Side-chain replacements in a nanobody directed at ThiS

The target is the sulfur carrier protein ThiS from Tindallia magadiensis, a small protein of thiamine biosynthesis. The binder is a 121-residue nanobody (VHH), numbered sequentially rather than by an antibody scheme. All structures and binding effects described here are computed, and none has been measured.

Target sequence: MMIKVYVKWMTENEKIEMVEIEENTSVGELLRSFEKKDKDYMVVINGKSRLLDHILQDEDEVKLFLLMAGG

Starting nanobody sequence: QVQLVESGGGLVQAGGSLRLSCAASGFTSDPLLYRWYRQAPGKEREWVAAINAVVDETYYADSVKGRFTISRDNAKNTVYLQMNSLKPEDTAVYYCNVVGEDADGEVGPYWGQGTQVTVSA

A model of the two together, with the target as the first chain:
Amino acid sequence: MMIKVYVKWMTENEKIEMVEIEENTSVGELLRSFEKKDKDYMVVINGKSRLLDHILQDEDEVKLFLLMAGG
Amino acid sequence: QVQLVESGGGLVQAGGSLRLSCAASGFTSDPLLYRWYRQAPGKEREWVAAINAVVDETYYADSVKGRFTISRDNAKNTVYLQMNSLKPEDTAVYYCNVVGEDADGEVGPYWGQGTQVTVSA
């Protein structure tokens, strides 16, 4: 089953993408699908920092803050 | 209202030290991420250092490793940048950046107004 999440890249030019992913996809899996190093980001969902094993839910707003470089 | 107030900038000789402070207020919970950026005249703003306040992990740009130390005081919601062995190349306006939840429930970065650091040869 596919779900929708809204990925917000909180860099200099904020970019919002809607991404369709399978149910039971983790934050770490999502980042790897964008070919990103998962340890480079702080991930915030529903106002809280989430670890890489957090399972994404339909309609989640996933804010990604670079820990190193960028804005 | 989220407010960030930087202080501690100034004029120093090469090889000297300065300590920058950034006091954060108006967040509804403890901030998640503190970052320092700098912008030299005619250059793009560049990242300098970060501290992940959730796990107390620190990160530094290669150009400042071993010379700069980021730290924080949880009780005061304040982040610091200790700058040692300063070089003329460190001359810039230094900006505090803090990720935290505001009164509207938004988690986003907030920027200070900047503090000038000038390092003379």
């Amino acid at each position: 089953m596919m779900i929708k999440v809204y990925v917000k890249w909180m860099t200099e030019n904020e970019k919002i993408e809607m991404v369709e992913i399978e149910e039971n996809t983790s934050v770490g899996e999502l980042l790897r699908s964008f070919e990103k190093k998962d340890k480079d980001y702080m991930v915030v969902i529903n106002g809280k920092s989430r670890l890489l094993d957090h399972i994404l839910q339909d309609e989640d707003e996933v804010k990604l803050f670079l820990l190193m470089a960028g804005g | 209202q989220v407010q960030l107030v930087e202080s501690g900038g100034g004029l120093v000789q090469a090889g000297g030290s300065l300590r920058l402070s950034c006091a954060a207020s108006g967040f509804t919970s403890d901030p998640l991420l503190y970052r320092w950026y700098r912008q030299a005249p005619g250059k793009e703003r560049e990242w300098v250092a970060a501290i992940n306040a959730v796990v107390d992990e620190t990160y530094y740009a290669d150009s400042v490793k071993g010379r700069f130390t980021i730290s924080r005081d949880n009780a005061k919601n304040t982040v610091y940048l200790q700058m040692n062995s300063l070089k003329p190349e460190d001359t810039a306006v230094y900006y505090c950046n803090v990720v935290g939840e505001d009164a509207d429930g938004e988690v986003g970065p907030y920027w200070g107004q900047g503090t000038q650091v000038t390092v003379s040869a």

The site on the target includes the strand residues Met42, Val44, Lys63, Phe65 and Leu66 and the loop residues Met10, Gly47, Leu67, Met68 and Ala69. Each trial is compared with the reference, the best design up to that point, which is initially the starting nanobody.

Trial 1 makes the replacement Tyr59Phe in the binder's CDR2, where the tyrosine rests against target Leu67 and Met68. Predicted affinity is essentially unchanged, and the reference stays. Phenylalanine keeps both contacts, suggesting that the hydroxyl adds little. Elsewhere, the binder's framework Tyr37 loses touch with target Gly71.

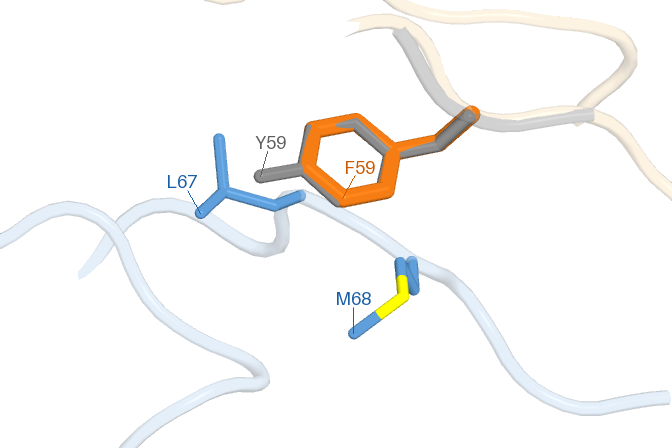
Tyr59Phe beside Leu67 and Met68, with the old side chain in gray, the new one in orange and target residues in blue. These views use one predicted model apiece and draw its polar contacts as dashes; a bond that most other predictions lack is treated as absent in the text.

Trial 2 tests Tyr59Arg, exchanging the same ring over Leu67 and Met68 for a flexible, charged chain. The modelled interaction gets weaker, so tyrosine is retained. No reliable binding arrangement emerges, and arginine is probably a poor partner for these nonpolar side chains.

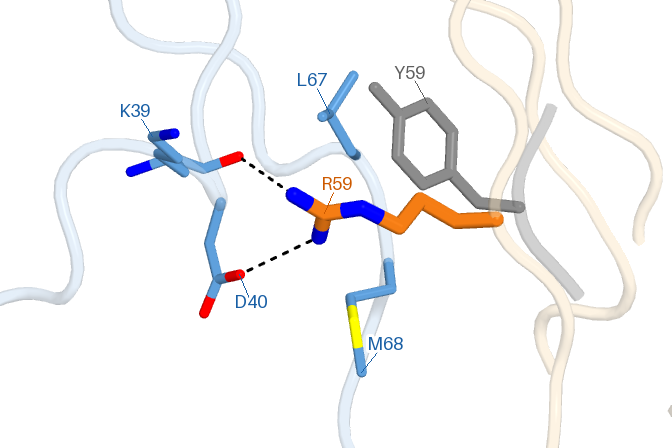
Tyr59Arg with target Lys39, Asp40, Leu67 and Met68.

Trial 3 introduces Glu106Asp in CDR3, shortening a residue that forms a salt bridge with target Lys63. Predicted binding stays about level, and the replacement is not adopted. Aspartate only grazes Lys63, while binder Trp47 gains contact with target Leu67 and Tyr37 leaves Gly71. This particular salt bridge appears dispensable.

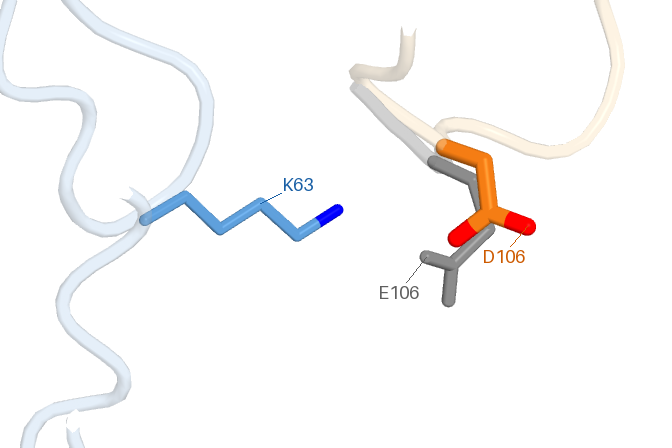
Glu106Asp near target Lys63.

In trial 4, Tyr59Ala cuts the side chain lying against target Leu67 and Met68 back to a methyl group. This design is expected to be a much weaker binder and is discarded. It cannot be placed on the target with confidence. Taken with the phenylalanine and arginine results, this points to a need for a large nonpolar surface at position 59.

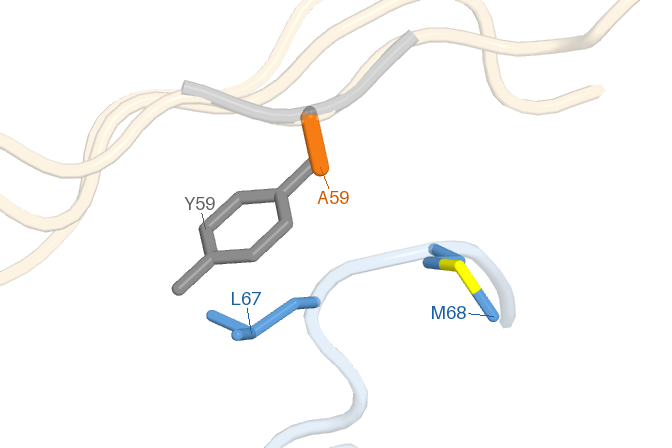
Tyr59Ala with target Leu67 and Met68.

Trial 5 places Asn52Ile in CDR2, where asparagine touches target Met42. Predicted affinity falls sharply, and asparagine stays. Although isoleucine might seem suited to a methionine neighbor, no dependable complex is obtained. Its branched shape may fit badly, or the amide may support the loop, but the contacts do not settle this.

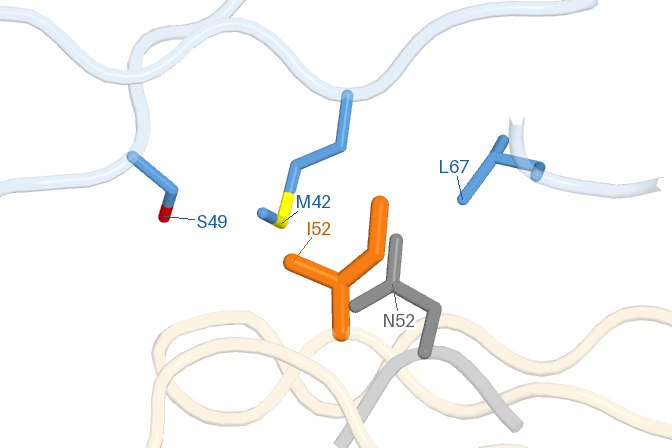
Asn52Ile with target Met42, Ser49 and Leu67.

Trial 6 examines Val107Lys in CDR3. The valine sits against target Val44, Gly47 and Phe65, and its backbone hydrogen-bonds to Lys63. The replacement is predicted to weaken binding and is not kept. The nanobody adopts a different pose, with the lysine against target Glu14, probably because the original nonpolar patch cannot accommodate a long, charged side chain.

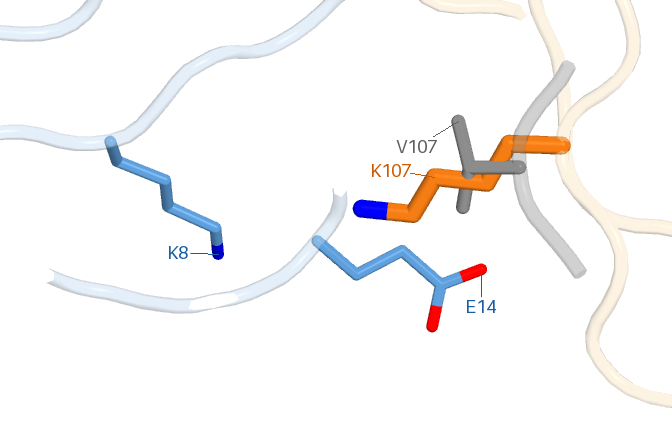
Val107Lys with target Lys8 and Glu14, the old binder laid onto the new pose.

Trial 7 adds a ring to CDR3 with Gly108Tyr, where glycine only brushes target Met10 and Phe65. The modelled interaction is about as strong as before, leaving the reference in place. Tyrosine lies against Met10, and Tyr37 again loses Gly71. There seems to be room for a ring, but no net gain from it.

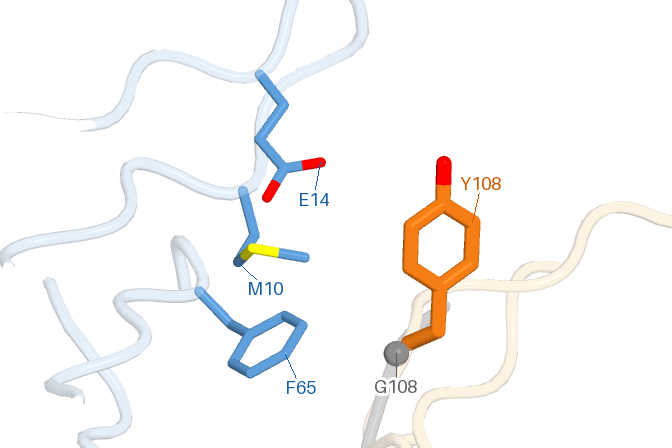
Gly108Tyr with target Met10, Glu14 and Phe65.

Trial 8 makes Glu101Met at a CDR3 position with no persistent target contact. Predicted affinity rises, and this design becomes the reference. Methionine settles against target Gly47, whose lack of a side chain plausibly lets a nonpolar group approach closely. Removing the charge may also help. The contact between Tyr37 and Gly71 disappears here too, so it seems unnecessary.

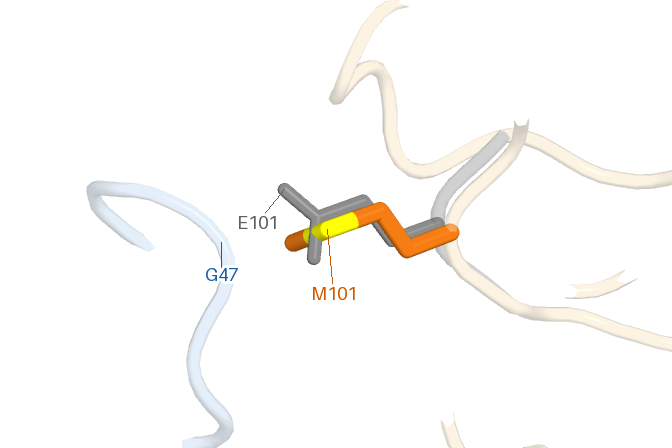
Glu101Met beside target Gly47.

Trial 9 adds a hydroxyl through Ala50Ser in CDR2, where alanine makes only marginal contact with target Leu67. The result is expected to be a stronger binder, and Ser50 joins Met101 in the reference. Serine hydrogen-bonds to the backbone of Leu67, a likely source of the gain that requires very little extra volume.

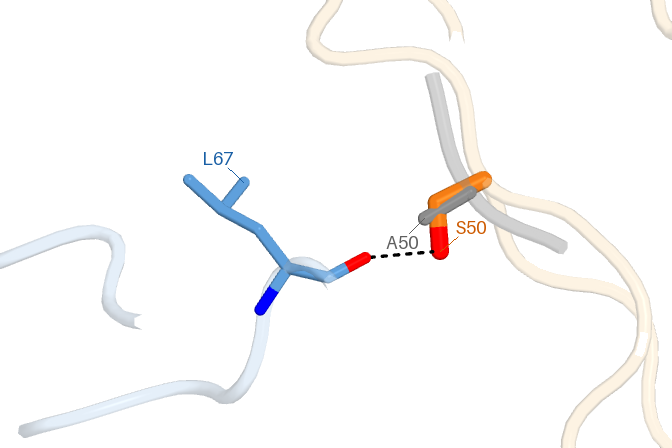
Ala50Ser beside target Leu67.

Trial 10 tests Gly108Pro, replacing the glycine that skims target Met10 and Phe65. The modelled interaction gets weaker, and the replacement is dropped. Proline makes no lasting target contact. Binder Trp47 gains Leu67 and Pro109 gains Met10, but Asn52 loses Leu67 and Val107 loses Gly47. A rigid residue next to Pro109 may pull CDR3 out of its preferred shape.

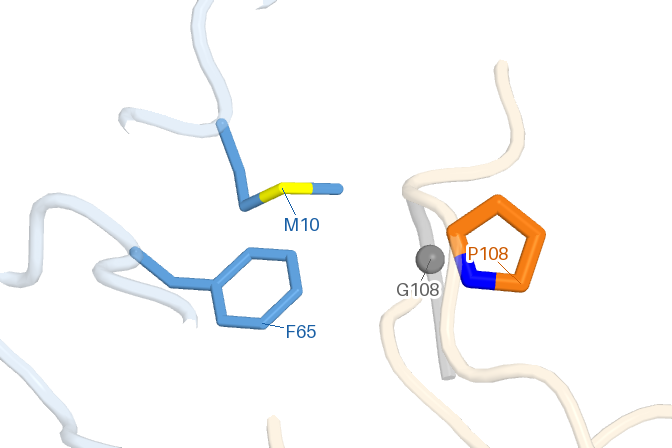
Gly108Pro with target Met10 and Phe65.

In trial 11, Ser50Glu replaces the serine bonded to the backbone of target Leu67. Predicted affinity falls steeply, so serine remains. Glutamate instead lies against Met68 and hydrogen-bonds to its backbone. Binder Tyr59 trades Leu67 for Ala69, Trp47 loses Ala69, Asn52 loses Leu67, and Val54 picks up Met42. The longer, charged side chain seems to push this part of the interface out of register.

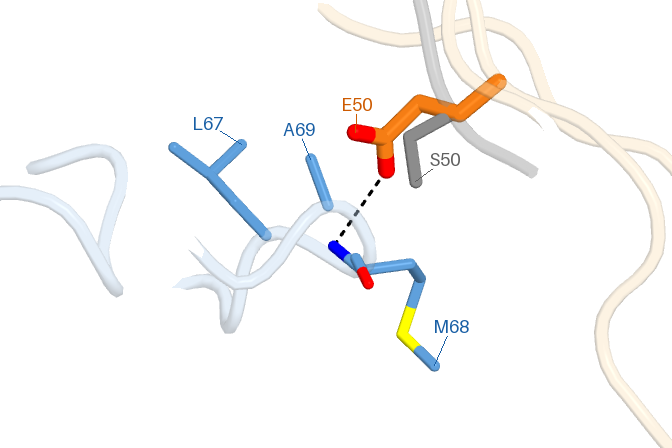
Ser50Glu with target Leu67, Met68 and Ala69.

Trial 12 reverses a charge with Arg35Glu, at a binder residue that hydrogen-bonds to the backbone of target Leu66. This is predicted to weaken binding greatly and is not carried forward. The complex has no well-defined arrangement. Arginine can donate a hydrogen bond to a backbone carbonyl and glutamate cannot, which may explain the loss.

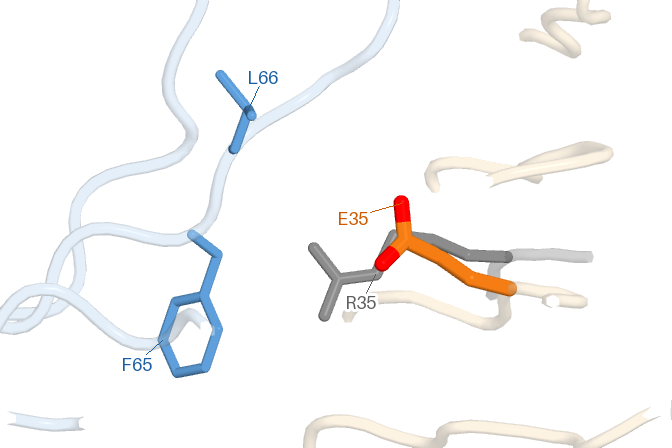
Arg35Glu with target Phe65 and Leu66.

Trial 13 returns to the glycine at the edge of target Met10 and Phe65 with Gly108Glu. The modelled interaction gets stronger, and the reference now carries Met101, Ser50 and Glu108. The glutamate forms a salt bridge with target Lys63. Charge pairing probably supplies what the tyrosine's contact with Met10 does not.

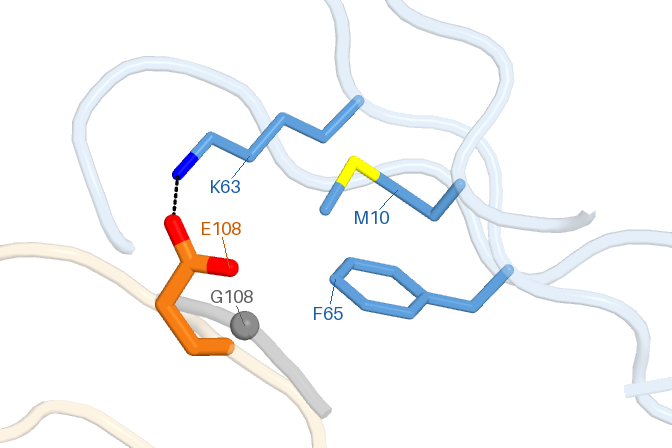
Gly108Glu with target Met10, Lys63 and Phe65.

Trial 14 makes Val55Thr at a CDR2 residue with no consistent target contact. Predicted affinity holds roughly steady, and valine is kept. Threonine also stays clear of the target, as might be expected of a similarly sized residue outside the interface.

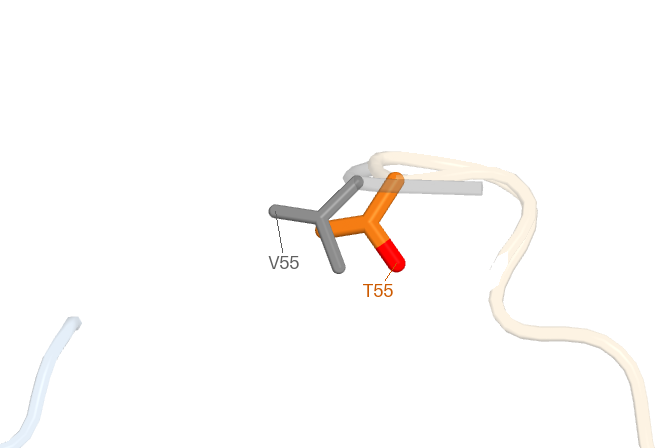
Val55Thr, with no target residue close enough to be drawn.

Trial 15 introduces Glu108Trp at the residue now paired with target Lys63. The design is expected to be a weaker binder, and Glu108 stays. Tryptophan gives up the salt bridge and leans on Met10, as tyrosine does. Aromatic contact there appears to be worth less than the charge pair.

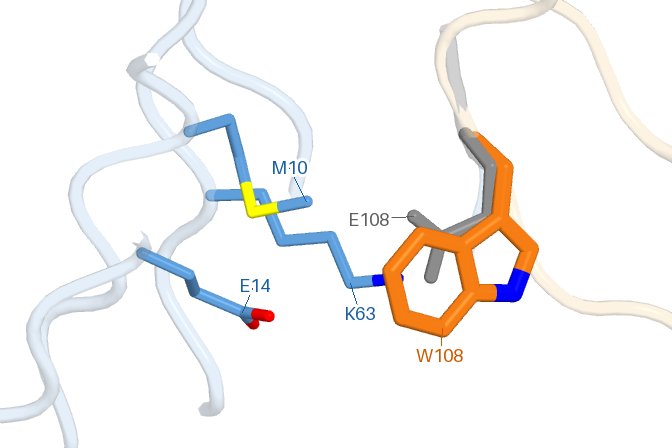
Glu108Trp with target Met10, Glu14 and Lys63.

Trial 16 tests Pro109Lys in CDR3, where proline rests against target Phe65. Predicted binding changes little, and the reference stands. Lysine hydrogen-bonds to the backbones of target Met10, Thr11 and Gly71, and both it and binder Trp111 touch Gly71. These gains may be offset by the lost Phe65 contact and by binder Glu108 now lying near the like-charged target Glu14.

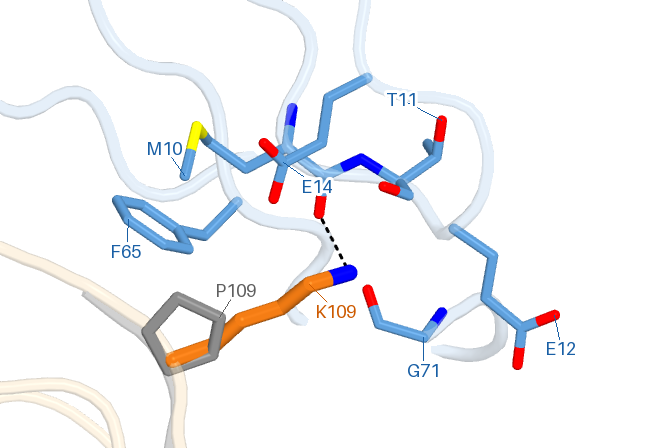
Pro109Lys with target Met10, Thr11, Glu12, Glu14, Phe65 and Gly71.

Trial 17 repeats Arg35Glu, now with Glu108 present, again replacing the arginine bonded to the backbone of target Leu66. Predicted affinity falls by a large margin, and arginine is retained. Glutamate hardly reaches Leu66, binder Ser50 loses its hydrogen bond to Leu67, and Tyr59 slips from Leu67 and Met68 to Ala69. Arg35 therefore seems to hold this stretch of the target in position for other binder residues.

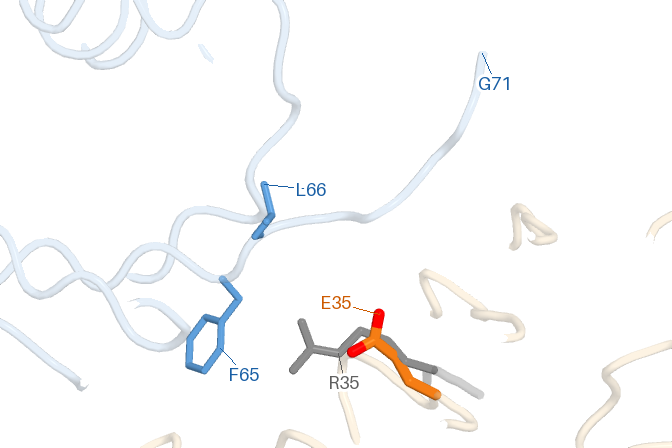
Arg35Glu with target Phe65, Leu66 and Gly71.

The best design overall comes from trial 13 and carries Ala50Ser/Glu101Met/Gly108Glu. It is expected to be a much stronger binder than the starting nanobody, although confidence in its modelled interface is only moderate.

Final nanobody sequence: QVQLVESGGGLVQAGGSLRLSCAASGFTSDPLLYRWYRQAPGKEREWVASINAVVDETYYADSVKGRFTISRDNAKNTVYLQMNSLKPEDTAVYYCNVVGMDADGEVEPYWGQGTQVTVSA

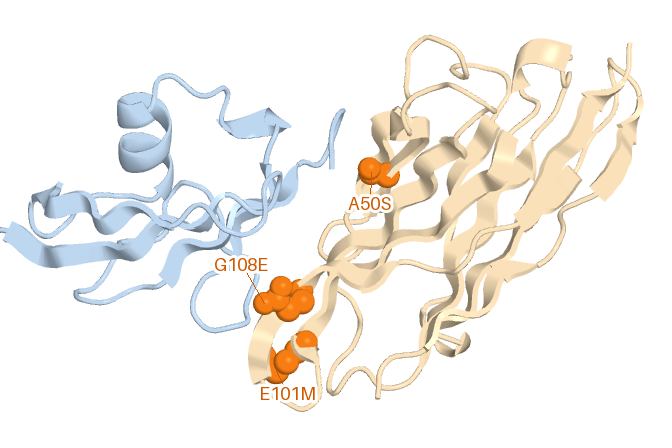
The final complex, with the target in pale blue, the binder in pale orange and side chains that differ from the start as orange spheres.

The predictions favor a binder that covers the target's nonpolar surface and hydrogen-bonds to its exposed backbone. Along target Leu66 to Met68, this means arginine at binder position 35, a small hydrogen-bonding residue such as serine at 50, and tyrosine or phenylalanine at 59. Asparagine is preferred to isoleucine at 52, beside Met42. Binder Leu32, Leu33, Trp47 and Val99 also line the interface but are untested. In CDR3, the favored residues are valine at 107 against target Val44, Gly47 and Phe65, methionine at 101 against Gly47, and glutamate at 108 paired with Lys63. Positions 55, 106 and 109 tolerate the replacements tried.

The same predictions argue against glutamate at 35 or 50, alanine or arginine at 59, lysine at 107, and proline or tryptophan at 108. New contacts alone are not enough, and they appear most useful when they leave the existing fit around target Phe65 to Met68 intact.